Side-chain replacements in a minibinder for a plant X8 domain

The starting design is a 69-residue minibinder that lays two helices against an X8 domain-containing protein from flowering plants.

Target sequence: MANAWICLCFLIFFYISSERNFIKVNAEMKTWCVAKPSSDQATLLDNINYACSHVDCHVLSSGCPCFTPGNLINHASVAMNLYYQANGRNYWNCNFKNSGLIVITNPSYGNCYYAYT

Starting binder: QQQEFAEKDQAALRKMMKEAKAKKAEVEANMSGGSEEDEEELEELEAEIEFLQNYQKALEEYLQQQAQQ

Predicted starting complex, target first:
């Protein structure tokens, strides 16, 4: 007769509890995509061009913190990570013809903050 | 396969770090006049060393996680 209120309270309770547990489990692993240091120059340049054709790479512009250092490993890593983050951090979005490496430690340095989204 | 790959990448990082530190020391030793070009090169090298240090830490922690599985 008044069981509808009891059922609603249980549903709200289970819903709230499920949300907390889901958030707790998923919040423990942040990942980034970086370029393998052993990658050759042609691969790194291809990776930059591919990633930046799909995402905004303005953070790699001259005068921005991620422009320095000007080496290809850094520039490719920043671009590849932007692509990886924009596409949901799926492992295949960091493959880049086997030149990508998924890391669990924030690779940011100085004022260059690698995206996490 | 992943172990062989990681050793190659670690060696590449060590070489880059050694070269950047050596070049930084050379620039500092020759920097008596404080030219704008020397200051820009030093800033570039300092950023490269910081980038490589953090990258090396990230790779080492990844490898430690893999060894625990």
């Amino acid at each position: 007769m008044a069981n509808a209120w009891i059922c609603l309270c249980f549903l709200i309770f289970f819903y709230i509890s499920s949300e907390r547990n889901f958030i707790k489990v998923n919040a423990e692993m942040k990942t980034w995509c970086v370029a393998k240091p052993s990658s050759d120059q042609a691969t790194l340049l291809d990776n930059i061009n591919y990633a930046c054709s799909h995402v905004d790479c303005h953070v790699l512009s001259s005068g921005c913190p991620c422009f320095t250092p000007g080496n290809l490993i850094n520039h490719a890593s920043v671009a590849m990570n932007l692509y990886y983050q924009a596409n949901g951090r799926n492992y295949w979005n960091c493959n880049f013809k086997n030149s990508g490496l998924i890391v669990i430690t924030n690779p940011s340095y100085g004022n260059c903050y690698y995206a996490y989204t | 396969q992943q172990q062989e790959f990681a050793e190659k990448d670690q060696a590449a990082l060590r070489k880059m770090m050694k070269e950047a530190k050596a070049k930084k020391a050379e620039v500092e030793a020759n920097m008596s006049g404080g030219s704008e070009e020397d200051e820009e090169e030093l800033e570039e090298l300092e950023a490269e060393i910081e980038f490589l240090q953090n990258y090396q830490k990230a790779l080492e922690e990844y490898l430690q996680q893999q060894a625990q599985q």

The binder's first helix meets the target's K36–S38 loop. Its second runs from target residues T68 and P69, past I73, Y109 and V34, to L101, V103 and T105. All structures and binding effects here are computed, not measured, and may be mistaken. Each variant is made from and compared with the reference, the best design so far.

Q: Binder F5 grazes target K36, E44 contacts P69 and G70, F51 lies against P69, I73, N74 and Y109, and Y62 rests on L101. What do F5->K, E44->L, F51->S and Y62->W do together?

A: The variant comes out far behind in the prediction, with no reliable bound arrangement. Serine would leave the phenyl ring's space largely empty, but no single replacement can be blamed.

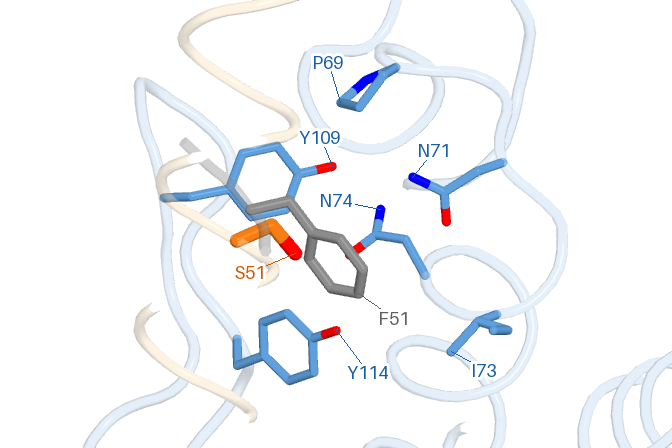
F51->S near target P69, I73, N74 and Y109, with the old side chain gray, the new one orange and target residues blue. Dashes in these pictures mark polar contacts in a single prediction; only those that persist from model to model count as bonds in the text.

Q: Binder Y55 touches target V34 and P37 and hydrogen-bonds to the backbone of A35. How does Y55->F fare?

A: Predicted affinity is higher, and this becomes the reference. F55 loses the hydrogen bond but keeps V34 and P37 and adds I73. These nonpolar neighbors probably suit a ring without a hydroxyl.

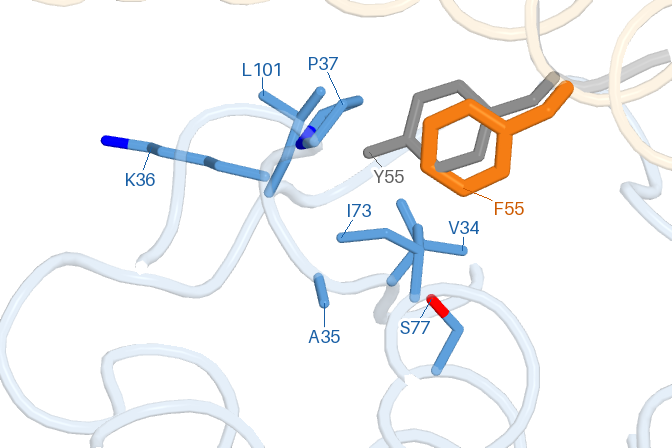
Y55->F beside target V34, A35, P37 and I73.

Q: In the reference, binder N54 leans on target Y109. What follows from N54->D?

A: A large predicted loss. D54 still touches Y109, so the contacts do not explain it. Aspartate may be costly here because it brings a negative charge and cannot donate hydrogen bonds to nearby backbone carbonyls.

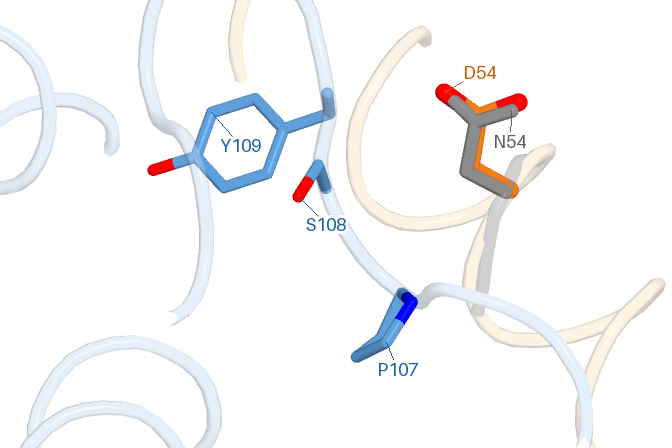
N54->D beside target P107, S108 and Y109.

Q: Binder M16 brushes target N71 and I73, E44 meets P69 and G70, F51 covers P69, I73, N74 and Y109, and E61 hydrogen-bonds to T105. What about M16->D, E44->Q, F51->W and E61->L together?

A: The calculation strongly disfavors the set and finds no convincing placement. Crowding by tryptophan, a charge near I73 or the missing bond to T105 could each contribute.

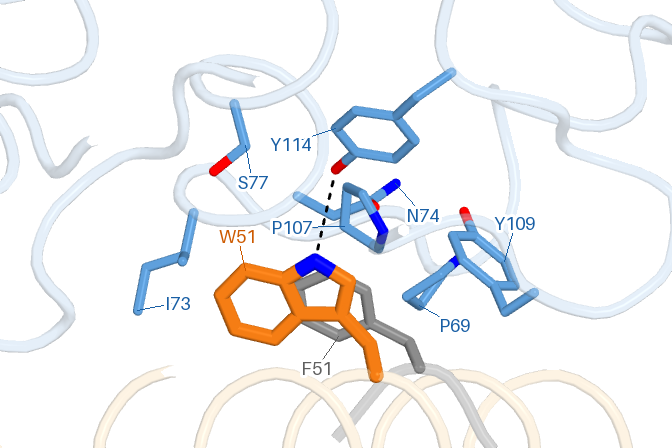
F51->W among target P69, I73, N74 and Y109.

Q: What happens with F51->R alone, at the binder position facing target P69, I73, N74 and Y109?

A: Predicted affinity is lower. R51 keeps P69, N74 and Y109 but loses I73. Elsewhere, binder E48 gains a hydrogen bond to target N71, while E61 loses its bond to T105. A flexible, charged chain probably covers this largely nonpolar patch less well than a phenyl ring.

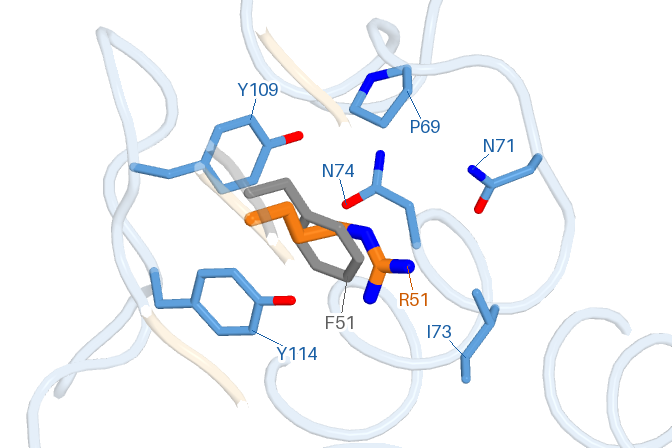
F51->R among target P69, I73, N74 and Y109.

Q: Binder A58 sits against target V103 and T105. What is the effect of A58->V?

A: It comes out ahead in the prediction and is carried forward. V58 also reaches P107, suggesting that it fills space left by alanine. Binder N54 gains a hydrogen bond to the P107 backbone, though A47 slips off target T68.

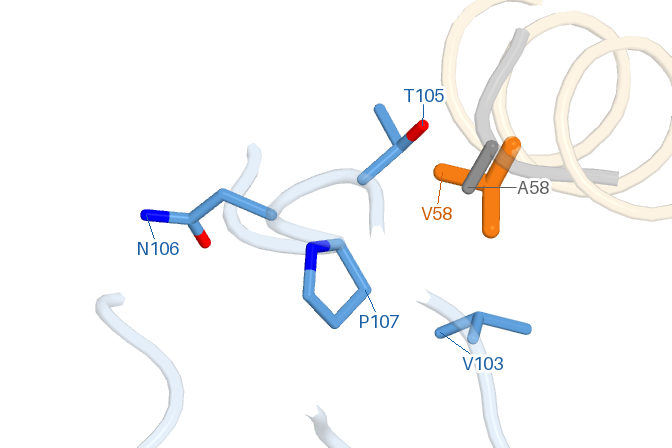
A58->V facing target V103, T105 and P107.

Q: Binder E48 rests on target P69, F51 on P69, I73, N74 and Y109, and F55 on V34, P37 and I73, while L59 skims L101. How do E48->V, F51->Y, F55->W and L59->V fare together?

A: They bring a large predicted loss, and the model cannot place the binder with confidence. Enlarging neighboring rings may overfill the interface, although the individual effects cannot be separated.

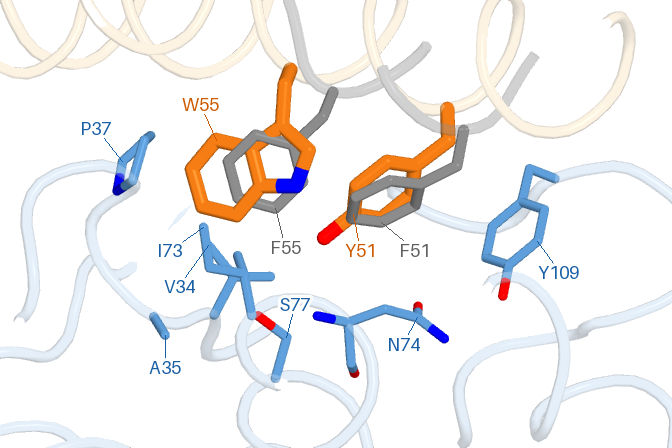
F51->Y and F55->W near target V34, P37, I73 and Y109.

Q: Binder E50 has only a glancing contact with target G110. What does E50->Y do?

A: The prediction is about level, and the reference stays. Y50 lies against Y109 and G110, so added contact need not bring a benefit.

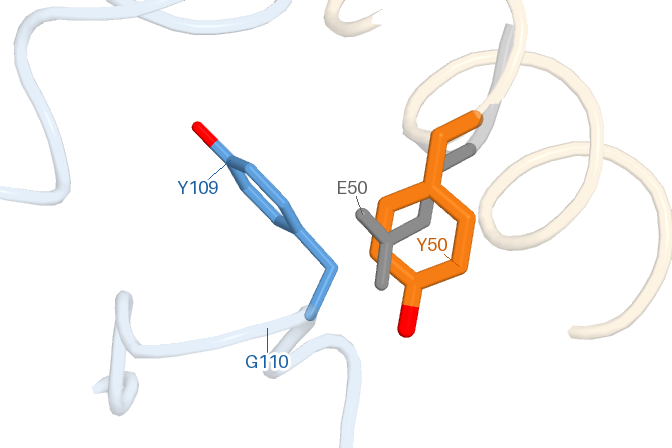
E50->Y beside target Y109 and G110.

Q: Binder M16 now rests on target I73. How does M16->W compare?

A: It is disfavored by the calculation. W16 keeps I73 and adds P37, but its rigid bulk may fit less comfortably than flexible methionine.

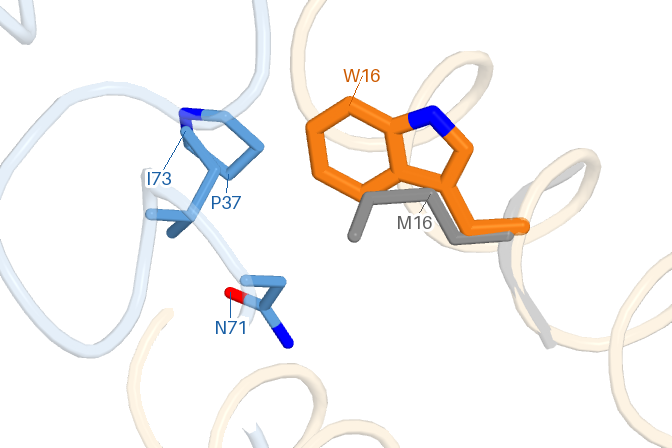
M16->W near target P37, N71 and I73.

Q: Binder E48 lies against target P69. What does E48->V do by itself?

A: The variant falls behind in the prediction, although V48 still touches P69. Valine is less suited to helices and cannot hydrogen-bond to nearby target N71, either of which might matter.

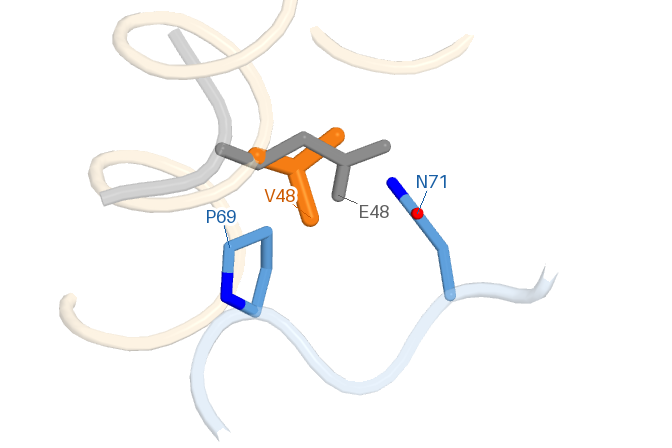
E48->V beside target P69 and N71.

Q: Binder A47 only just reaches target T68 and P69. What comes of A47->I?

A: A predicted gain, giving a new reference. I47 settles against T68 and Y109, plausibly bridging them with its longer nonpolar side chain. Binder M16 picks up target N71, and E44 picks up T68 while losing its hydrogen bond to the G70 backbone.

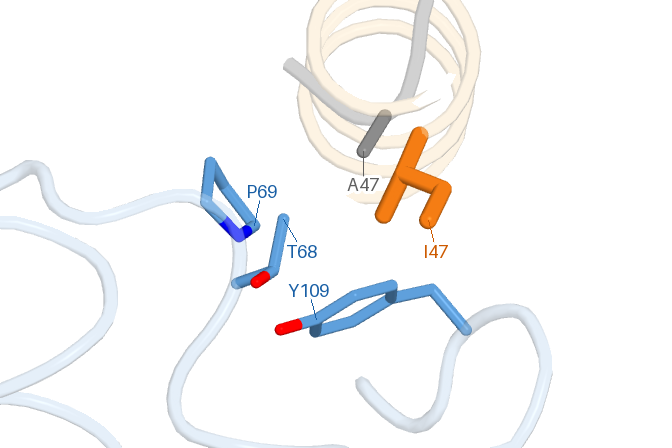
A47->I near target T68, P69 and Y109.

Q: Binder V58 contacts target V103, T105 and P107. How does V58->Y fare?

A: Predicted affinity is much lower. Y58 adds V34, but binder M16 loses target N71 and Y62 loses V103. The ring may be too large, nudging the binder out of place.

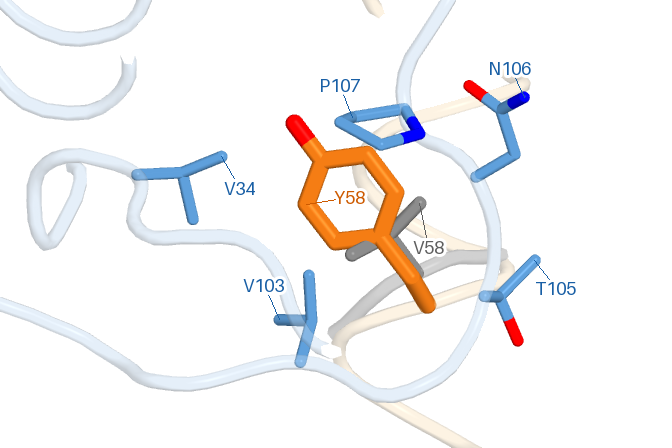
V58->Y among target V34, V103, T105 and P107.

Q: Binder A12 touches target P37. What about A12->I?

A: The calculation shows essentially no change, so A12 stays. I12 adds S38, and binder N54 gains a hydrogen bond to the target's N106 backbone. The site appears to tolerate extra bulk without rewarding it.

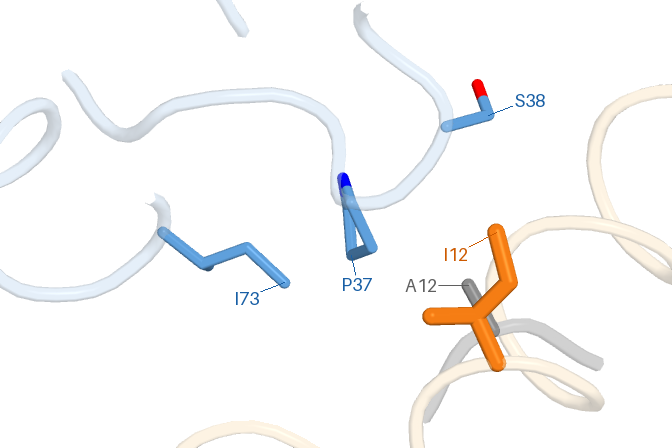
A12->I beside target P37 and S38.

Q: With I47 now in the binder, E48 still rests on target P69. What does E48->V do in this setting?

A: This time the predicted loss is large. V48 keeps P69, while binder M16 loses target N71. Adjacent branched residues may strain the helix, though the contacts say little about the size of the drop.

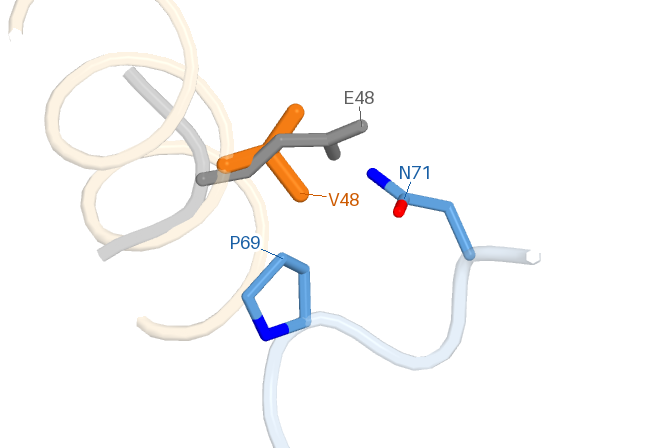
E48->V next to target P69 and N71.

Q: Binder K8 grazes target S38. What is the effect of K8->F?

A: Predicted affinity hardly moves, and the reference stands. F8 also only grazes S38, apparently finding little surface to cover.

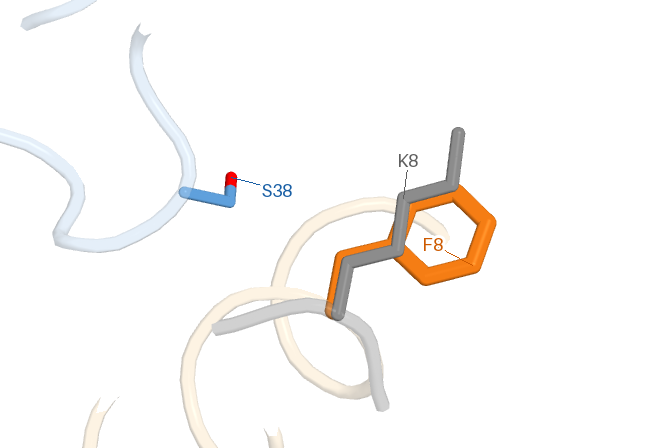
K8->F near target S38.

Q: How does V58->F fare at the binder position facing target V103, T105 and P107?

A: It comes out far behind in the prediction. F58 adds V34 and binder E50 gains target Y109, but M16, E61 and Y62 lose target N71, T105 and V103, respectively. Since tyrosine behaves similarly, ring size is a likelier cause than the hydroxyl.

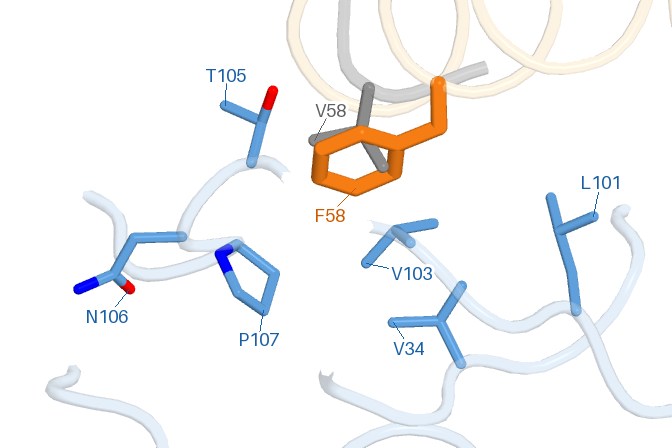
V58->F among target V34, V103, T105 and P107.

Q: Binder Q2 and E60 have no lasting target contact, F5 brushes target K36, and Q65 touches I104. What do Q2->A, F5->E, E60->L and Q65->F do together?

A: The calculation favors this variant, which becomes the reference. E5 forms a salt bridge with K36, and F65 lies against the nonpolar M29 and I104. A2 and L60 make no steady contact. Charge pairing and nonpolar packing are both plausible contributors, but neither is tested alone.

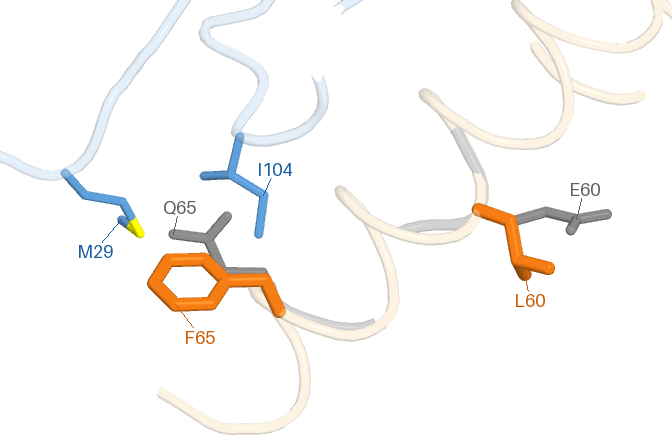
Q65->F and E60->L, shown with target M29 and I104.

Q: Binder K8 still just skims target S38. How does K8->N compare?

A: The two are about even in the prediction, and K8 is kept. N8 scarcely meets S38, again suggesting a peripheral position.

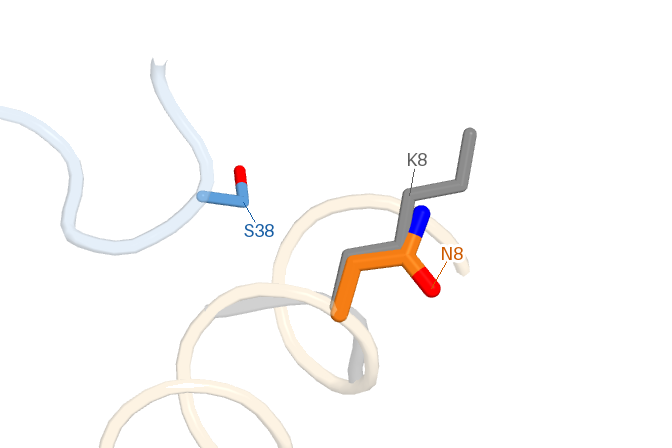
K8->N near target S38.

The best design overall carries Q2->A, F5->E, A47->I, Y55->F, A58->V, E60->L and Q65->F. Its predicted affinity is far higher than the starting design's, and its interface is modelled with confidence.

Final binder: QAQEEAEKDQAALRKMMKEAKAKKAEVEANMSGGSEEDEEELEELEIEIEFLQNFQKVLLEYLQFQAQQ

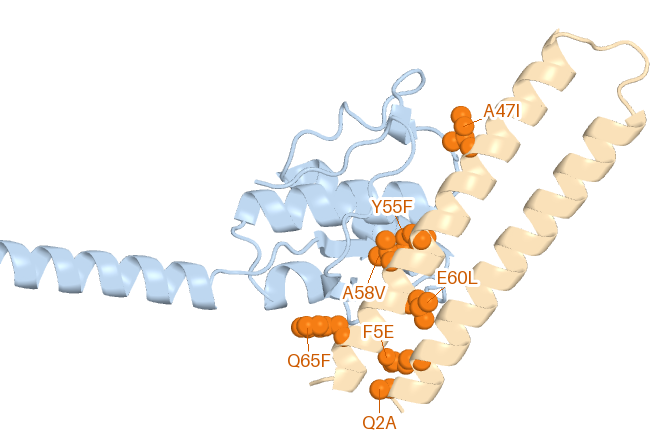
The final complex, with the target pale blue, the binder pale orange and side chains that differ from the start as orange spheres.

Against this target, the predictions favor a well-fitted nonpolar stripe along the binder's second helix: I47 on target T68, F51 on P69, I73, N74 and Y109, F55 on V34, P37 and I73, and a compact V58 on V103, T105 and P107. Binder Y62 extends it over target L101–V103.

Polar side chains border that stripe. The calculations prefer binder E48, which hydrogen-bonds to target N71 in the final model, and neutral N54, which bonds to the P107 and S108 backbone. Binder D9 bonds to target S38 and E61 to T105, though neither is varied alone. An acid at binder position 5 and a phenyl ring at 65 are favored only as part of a group.

The predictions argue against aromatic rings at binder position 58, aspartate at 54, valine at 48, arginine at 51 and tryptophan at 16. Positions 8, 12 and 50 accept the replacements tried with no computed gain.